Q: The target is a DUF4258 domain-containing protein from Candidatus Thorarchaeota: MIIFTKHALERMKQRAITRDEVIQVLSTSKERMTDSLGHSSAQMDSNGKILRVFFVEQDGNIVVITAYRTSKIKYRKT

The starting binder is a nanobody, numbered sequentially along its chain: EVQLLESGGGLVQPGGSLRLSCAASGRTSGIIVMAWFRQAPGKERELVSEIFSDGDTDYADSVKGRFTISRDNSKNTLYLQMNSLKPEDTAVYYCNAYSLEGLREPKYWGQGTLVTVSS

Folding the sequences together gives this model.
Amino acid sequence: MIIFTKHALERMKQRAITRDEVIQVLSTSKERMTDSLGHSSAQMDSNGKILRVFFVEQDGNIVVITAYRTSKIKYRKT
Amino acid sequence: EVQLLESGGGLVQPGGSLRLSCAASGRTSGIIVMAWFRQAPGKERELVSEIFSDGDTDYADSVKGRFTISRDNSKNTLYLQMNSLKPEDTAVYYCNAYSLEGLREPKYWGQGTLVTVSS
């Protein structure tokens, strides 16, 4: 189950990111990371950009905190 | 139960620099996103920059390349380095913290610090 926070929906609207794009990243991404605080990210390459989804897991749900697009080289897989 | 205290505002000439600080205290371990907002007289409060718990950052277009957000986790302190300041940057700057507590999305705000860019 995927839950979108109000924070996430506000940022996605500002950035023109759809729920479907976020769901696709979460369901198909092979690039996931979790920090020492249990906060996770998933990302997917797109044409010259990376769509990143920042989330936490609560009670068996994925809770989306935000999503954004970046060109930053550090997020590209090697 | 999170307290935020901003400092570092003041009067500066165009082209100058300032560094804002925001000391966080209380139950800070639940904070997921920290941010700087600003509100100019007669305008709506706007997001300036965010930093996420993984260290990644995002900026409003109007400040990209001039402002840098950072955080020192050992001091629970958020910074905003503001370079190449313009009169348009004049505003009260607010520190903001976002937490997620079950279904609740509490946000915490500082009292603000005034930045005036004027010749």

Where do they meet?

A: The site spans a helical stretch of the target, with Lys6, His7, Arg11 and Arg15, and strands carrying Asp35, His39, Arg52, Phe54, Ile65 and Tyr68. Nothing here is measured in a lab; both structures and outcomes are computed.

Q: Is binding lost with Asp54Tyr, in the nanobody's CDR2?

A: No, it's predicted to be preserved. Aspartate forms a salt bridge with target Arg52 and rests on Phe54, while tyrosine lies against Asp35 instead. That bridge seems dispensable. The starting design remains the current lead.

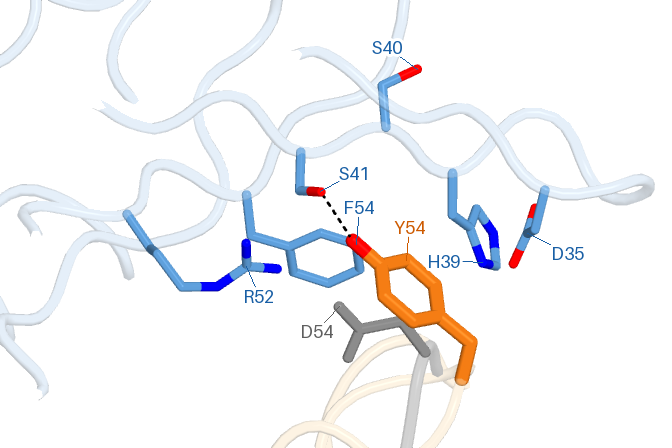
Asp54Tyr near target Asp35, Arg52 and Phe54, with the old side chain gray, the new one orange and target residues blue. The close-ups each come from a single predicted structure, whose polar contacts are dashed; the discussion ignores those that don't recur across predictions.

Q: Is Ser53Glu, next door, a stronger binder than the current lead?

A: No, weaker in the prediction. Serine hydrogen-bonds to target Asp35 and His39, whereas the mutant has no reliable placement. A longer, negative side chain probably sits badly beside Asp35.

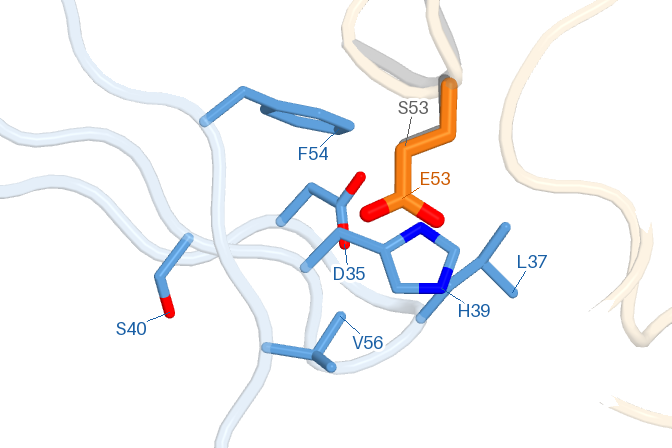
Ser53Glu, laid onto the earlier pose, near target Asp35 and His39.

Q: Asp56Arg in CDR2: keep or toss, binding-wise?

A: Either. Predicted binding is unaffected, so the current lead stands. Aspartate pairs with target Arg52 and Lys72 and hydrogen-bonds to Tyr68 and Tyr75. Arginine gives that up and lies against Arg52, like charge beside like. The contacts don't explain why this is tolerated.

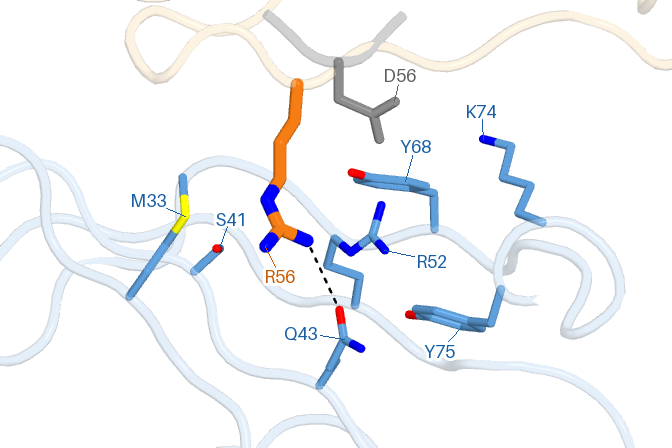
Asp56Arg near target Arg52, Tyr68 and Tyr75.

Q: Is binding lost with Thr57Val, also in CDR2?

A: No, it holds in the model, and the current lead is unchanged. Threonine makes a backbone hydrogen bond to target Lys72; the similarly sized valine only grazes Tyr68, Lys72 and Tyr75. Neither that bond nor the hydroxyl appears essential.

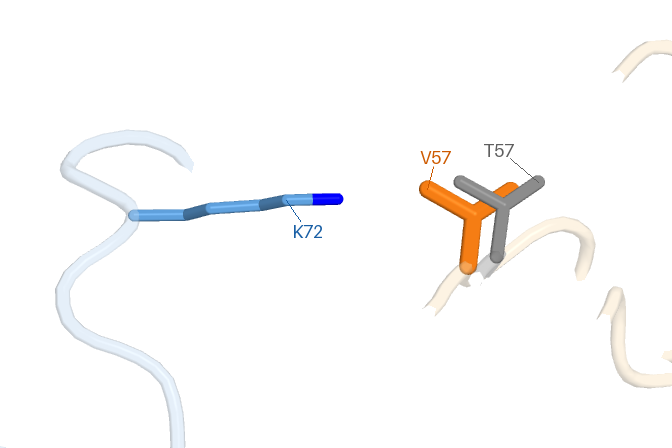
Thr57Val beside target Lys72.

Q: Is Asp54Asn a stronger binder than the current lead?

A: No, it's predicted to be equivalent, and it isn't adopted. The neutral amide stays against target Phe54 but loses the Arg52 salt bridge, again suggesting that this position needs no charge.

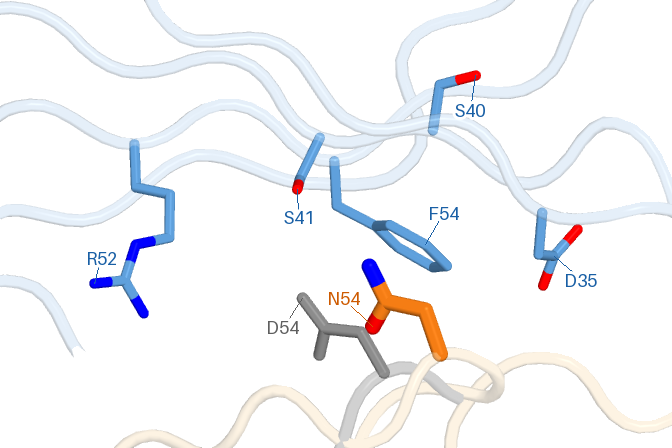
Asp54Asn near target Arg52 and Phe54.

Q: Ser53Asp: keep or toss?

A: Toss; predicted binding worsens sharply. In place of serine's hydrogen bonds to target Asp35 and His39, there is no dependable pose. Aspartate is shorter than glutamate yet fares worse, so repulsion from Asp35 is a likelier cause than length alone.

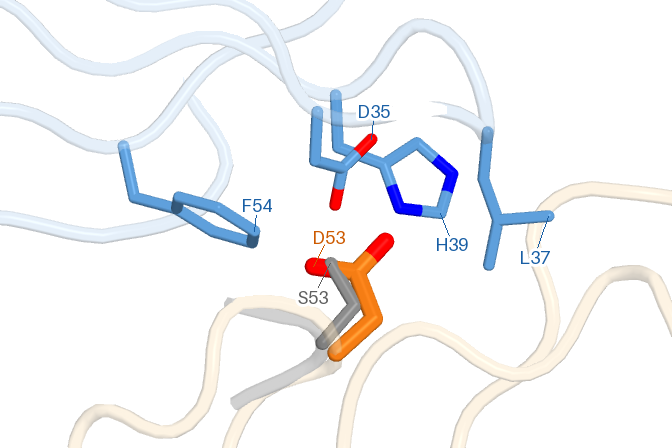
Ser53Asp, overlaid on the earlier pose, near target Asp35 and His39.

Q: Is binding lost with Glu105Ile, in CDR3?

A: Yes, predicted binding declines. Glutamate lies against target Thr5 and Lys6 and hydrogen-bonds to the backbone of Lys6 and His7. The mutant can't be placed with confidence, plausibly because isoleucine's side chain cannot accept those bonds.

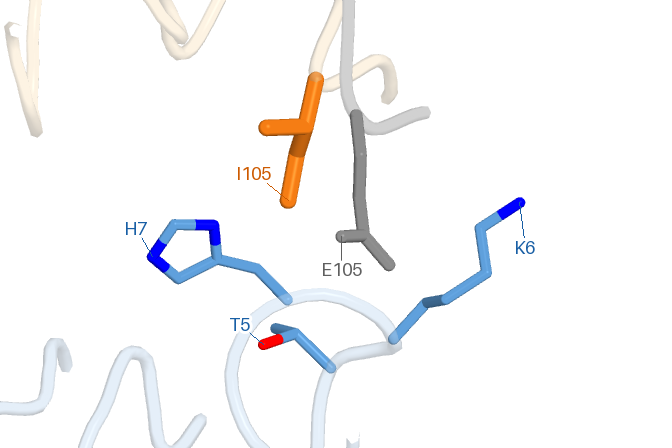
Glu105Ile, laid onto the earlier pose, near target Thr5, Lys6 and His7.

Q: Is Asp54Asn/Arg104Glu a stronger binder than the current lead?

A: No, the two are computed as equivalent, so neither mutation is kept. Asn54 again rests on target Phe54 without the salt bridge, and binder Ile32 loses touch with Phe54. CDR3 position 104 makes no lasting contact with either charge, which may be why the reversal goes unnoticed.

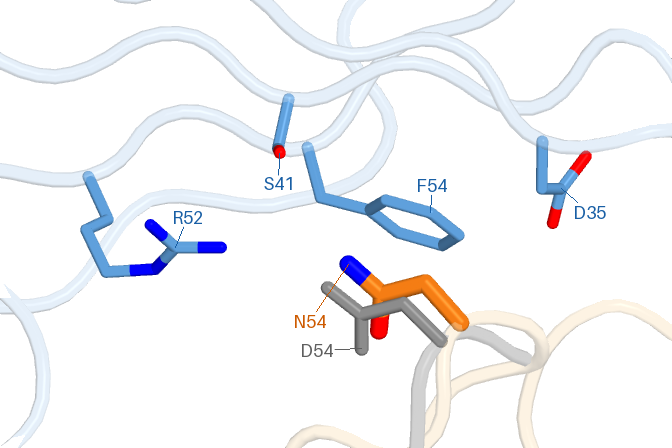
Asp54Asn near target Asp35, Ser41, Arg52 and Phe54.

Q: Asp54Asn/Asp58Tyr, both in CDR2: keep or toss?

A: Keep; predicted binding improves, and this becomes the current lead. Position 58 trades a salt bridge with target Arg15 for packing on Tyr68. Asn54 now nestles against target Asp35, His39 and Phe54, and both it and binder Asp56 hydrogen-bond to Ser41, while binder Ser53 packs less on His39. Asp54Asn alone is neutral, which points to the tyrosine or the combination, but Asp58Tyr is never tried alone.

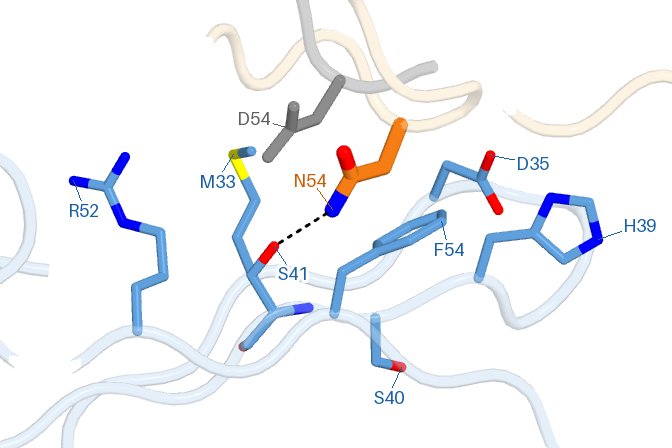
Asp54Asn among target Asp35, His39, Ser41 and Phe54.

Q: Is binding lost with Phe52Arg/Asp56Leu, in the same loop?

A: Yes, the predicted decline is steep. In the current lead, binder Phe52 covers target Phe54, Thr66 and Tyr68, while Asp56 touches Met33 and hydrogen-bonds to Ser41 and Tyr75. The mutant has no trustworthy pose. Burying a charge on that largely aromatic patch could be costly, but the two mutations can't be separated.

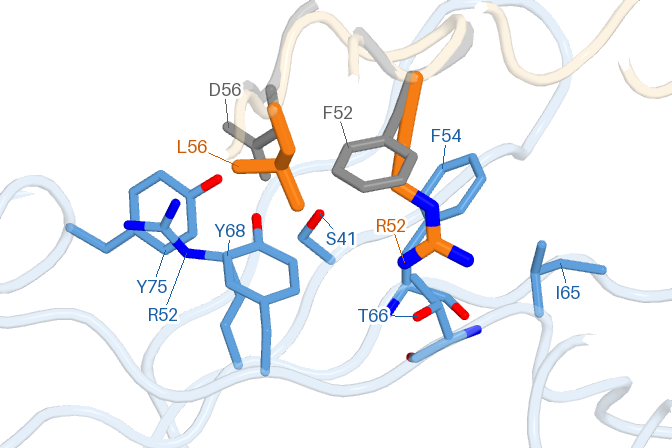
Phe52Arg/Asp56Leu, overlaid on the earlier pose, near target Ser41, Phe54, Thr66, Tyr68 and Tyr75.

Q: Is Glu50Asp, in CDR2, a stronger binder than the current lead?

A: No, it's modelled as weaker. Both acids form salt bridges with target Arg11 and Arg15, so the contacts give no clear reason. Perhaps the shorter side chain reaches them with poorer geometry.

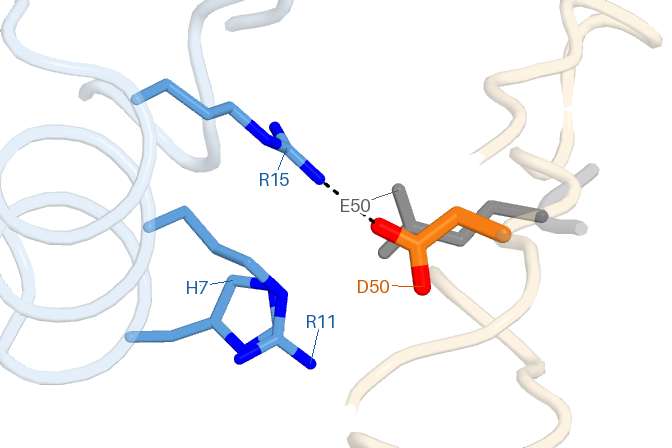
Glu50Asp near target Arg11 and Arg15.

Q: Leu100Ile in CDR3: keep or toss?

A: Toss; computed binding worsens. Leucine brushes target Thr5, Val56, Gln58, Val63 and Ile65, and isoleucine brushes all but Val56. Branching nearer the backbone may fit this mostly nonpolar patch less well, though the contacts differ little.

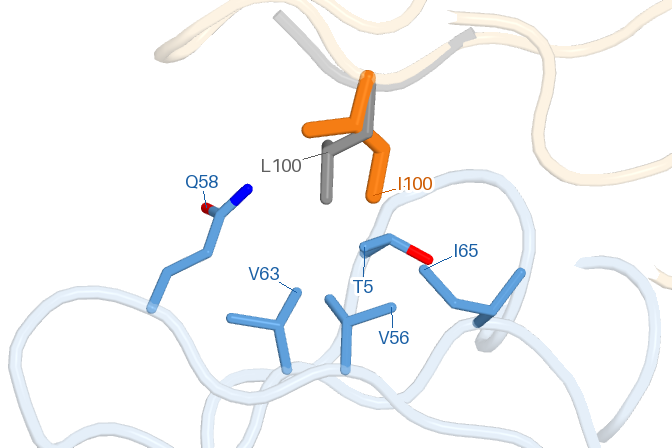
Leu100Ile near target Val56, Val63 and Ile65.

Q: Is binding lost with Gly102Leu, further along CDR3?

A: Yes, it's expected to decline. Glycine skims target Gln58, while leucine finds no lasting contact. Binder Ser53 regains its packing on His39, but Asp56 loses its bond to Ser41. The loop may need glycine's flexibility.

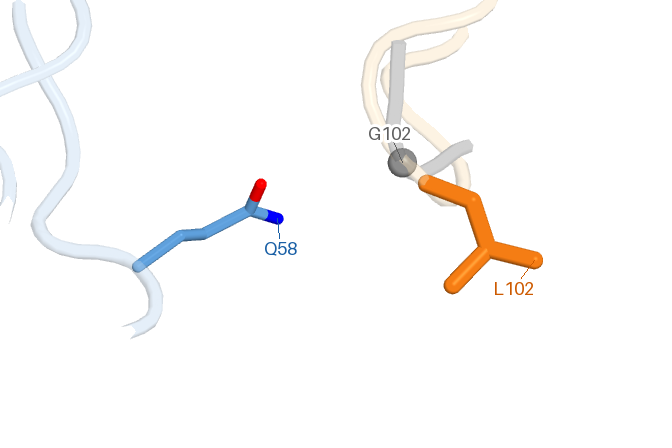
Gly102Leu near target Gln58.

Q: Is Leu100Asp a stronger binder than the current lead?

A: No, far weaker by prediction. Leucine's light contacts give way to an uncertain pose. A carboxylate facing target Val56, Val63 and Ile65 would probably shed water without finding a partner. Together with the isoleucine result, this suggests both shape and nonpolar character count here.

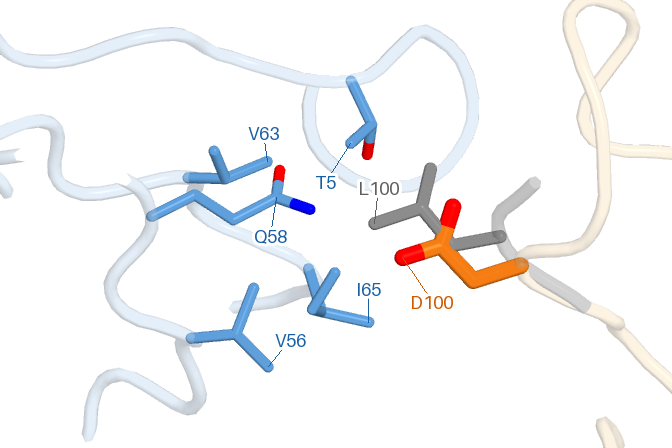
Leu100Asp near target Val56, Val63 and Ile65.

Q: Phe52Leu: keep or toss?

A: Keep; binding improves in the model, making this the current lead. Leucine covers the same target residues as the ring: Phe54, Thr66 and Tyr68. Binder Val33 now meets His7, and Asp56 shifts from Ser41 to Tyr68, packing and hydrogen-bonding there. Binder Asn54 leaves Asp35, and Tyr58 leaves Tyr68. A smaller hydrophobic side chain may let the surfaces settle together better.

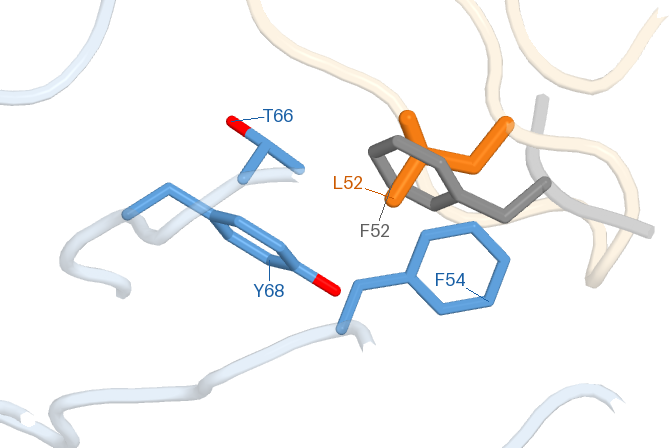
Phe52Leu against target Phe54, Thr66 and Tyr68.

Q: Is binding lost with Tyr58Ile?

A: No, a gain is predicted, and this mutant becomes the current lead. Tyrosine by now leans on target Arg15, whereas isoleucine packs on Tyr68. Binder Leu52 lets go of Tyr68, and Asp56 gains packing and a hydrogen bond with Tyr75. A compact hydrophobic side chain seems to suit the face of Tyr68.

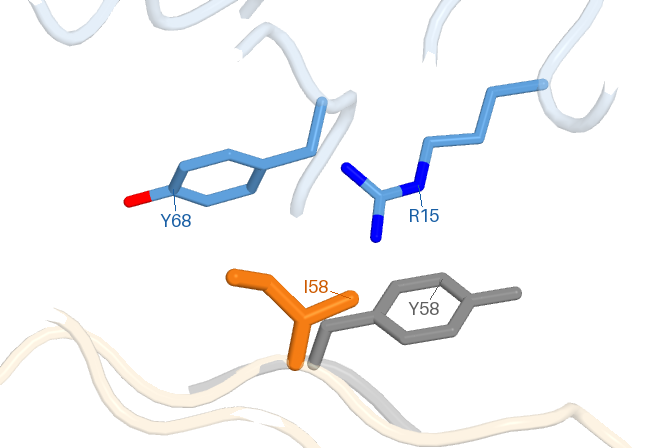
Tyr58Ile near target Arg15 and Tyr68.

Q: Is Ser29Phe/Glu101Arg, in CDR1 and CDR3, a stronger binder than the current lead?

A: No, equivalent as modelled, so the current lead stays. Neither position holds a contact before or after, which probably explains the tolerance. Elsewhere, binder Leu52 and Leu100 pick up packing on target Tyr68 and Val63 respectively, and Asp56 drops its bond to Tyr75.

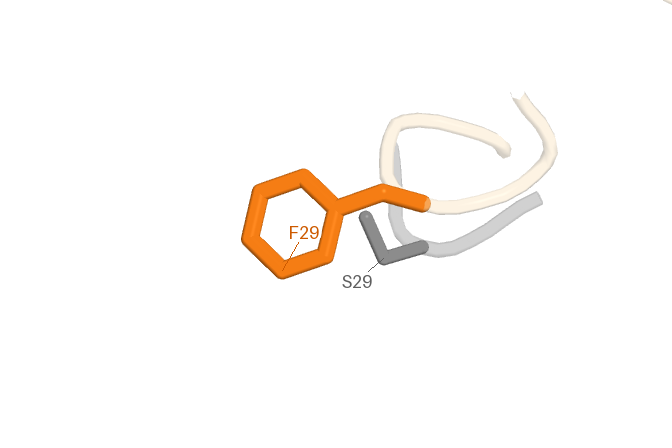
Ser29Phe, with no target residue close enough to draw.

Q: Gly30Ser/Lys107Trp, again in CDR1 and CDR3: keep or toss?

A: Toss; predicted binding worsens. Position 30 stays out of steady contact. Lys107 forms a salt bridge with target Glu10, while tryptophan lies on Lys6 and His7 instead, and binder Leu52 regains Tyr68. Losing the charge pair is a plausible cause, but replacing the glycine could also disturb CDR1.

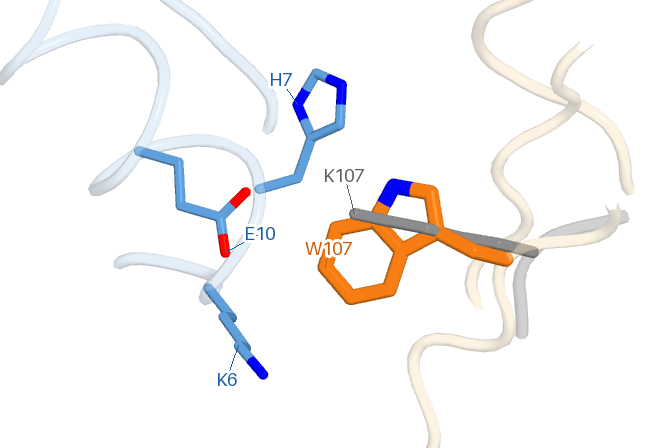
Lys107Trp near target Lys6, His7 and Glu10.

Q: Which design comes out best overall?

A: The one carrying Phe52Leu/Asp54Asn/Asp58Ile. It has a confidently modelled interface and is predicted to bind far better than the start: EVQLLESGGGLVQPGGSLRLSCAASGRTSGIIVMAWFRQAPGKERELVSEILSNGDTIYADSVKGRFTISRDNSKNTLYLQMNSLKPEDTAVYYCNAYSLEGLREPKYWGQGTLVTVSS

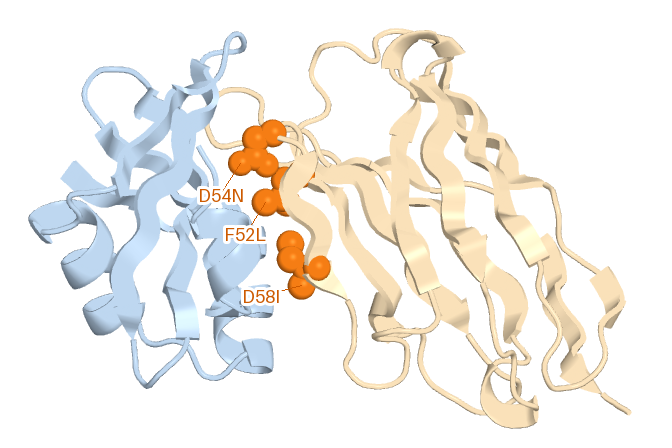
The whole final complex, target pale blue and binder pale orange, with side chains that differ from the start as orange spheres.

Q: What does this target want from a binder?

A: The predictions favor moderately sized hydrophobic side chains over the target's strands: leucine at binder position 52 on Phe54 and Thr66, isoleucine at 58 on Tyr68, and leucine at 100 near Val63 and Ile65. Binder Ile32, Val33, Leu47 and Tyr98 add packing, though none is varied.

Around that core they favor specific polar partners: binder Glu50 for target Arg11 and Arg15, a small neutral Ser53 by His39, Glu105 for the backbone of Lys6 and His7, and probably Lys107 for Glu10. Not every salt bridge matters, since binder positions 54 and 56 tolerate losing theirs in the starting design and 58 does well without one.

They argue against acids at binder positions 53 and 100, isoleucine at 100 or 105, shortening Glu50, putting leucine in place of Gly102, and the paired mutations Phe52Arg/Asp56Leu and Gly30Ser/Lys107Trp.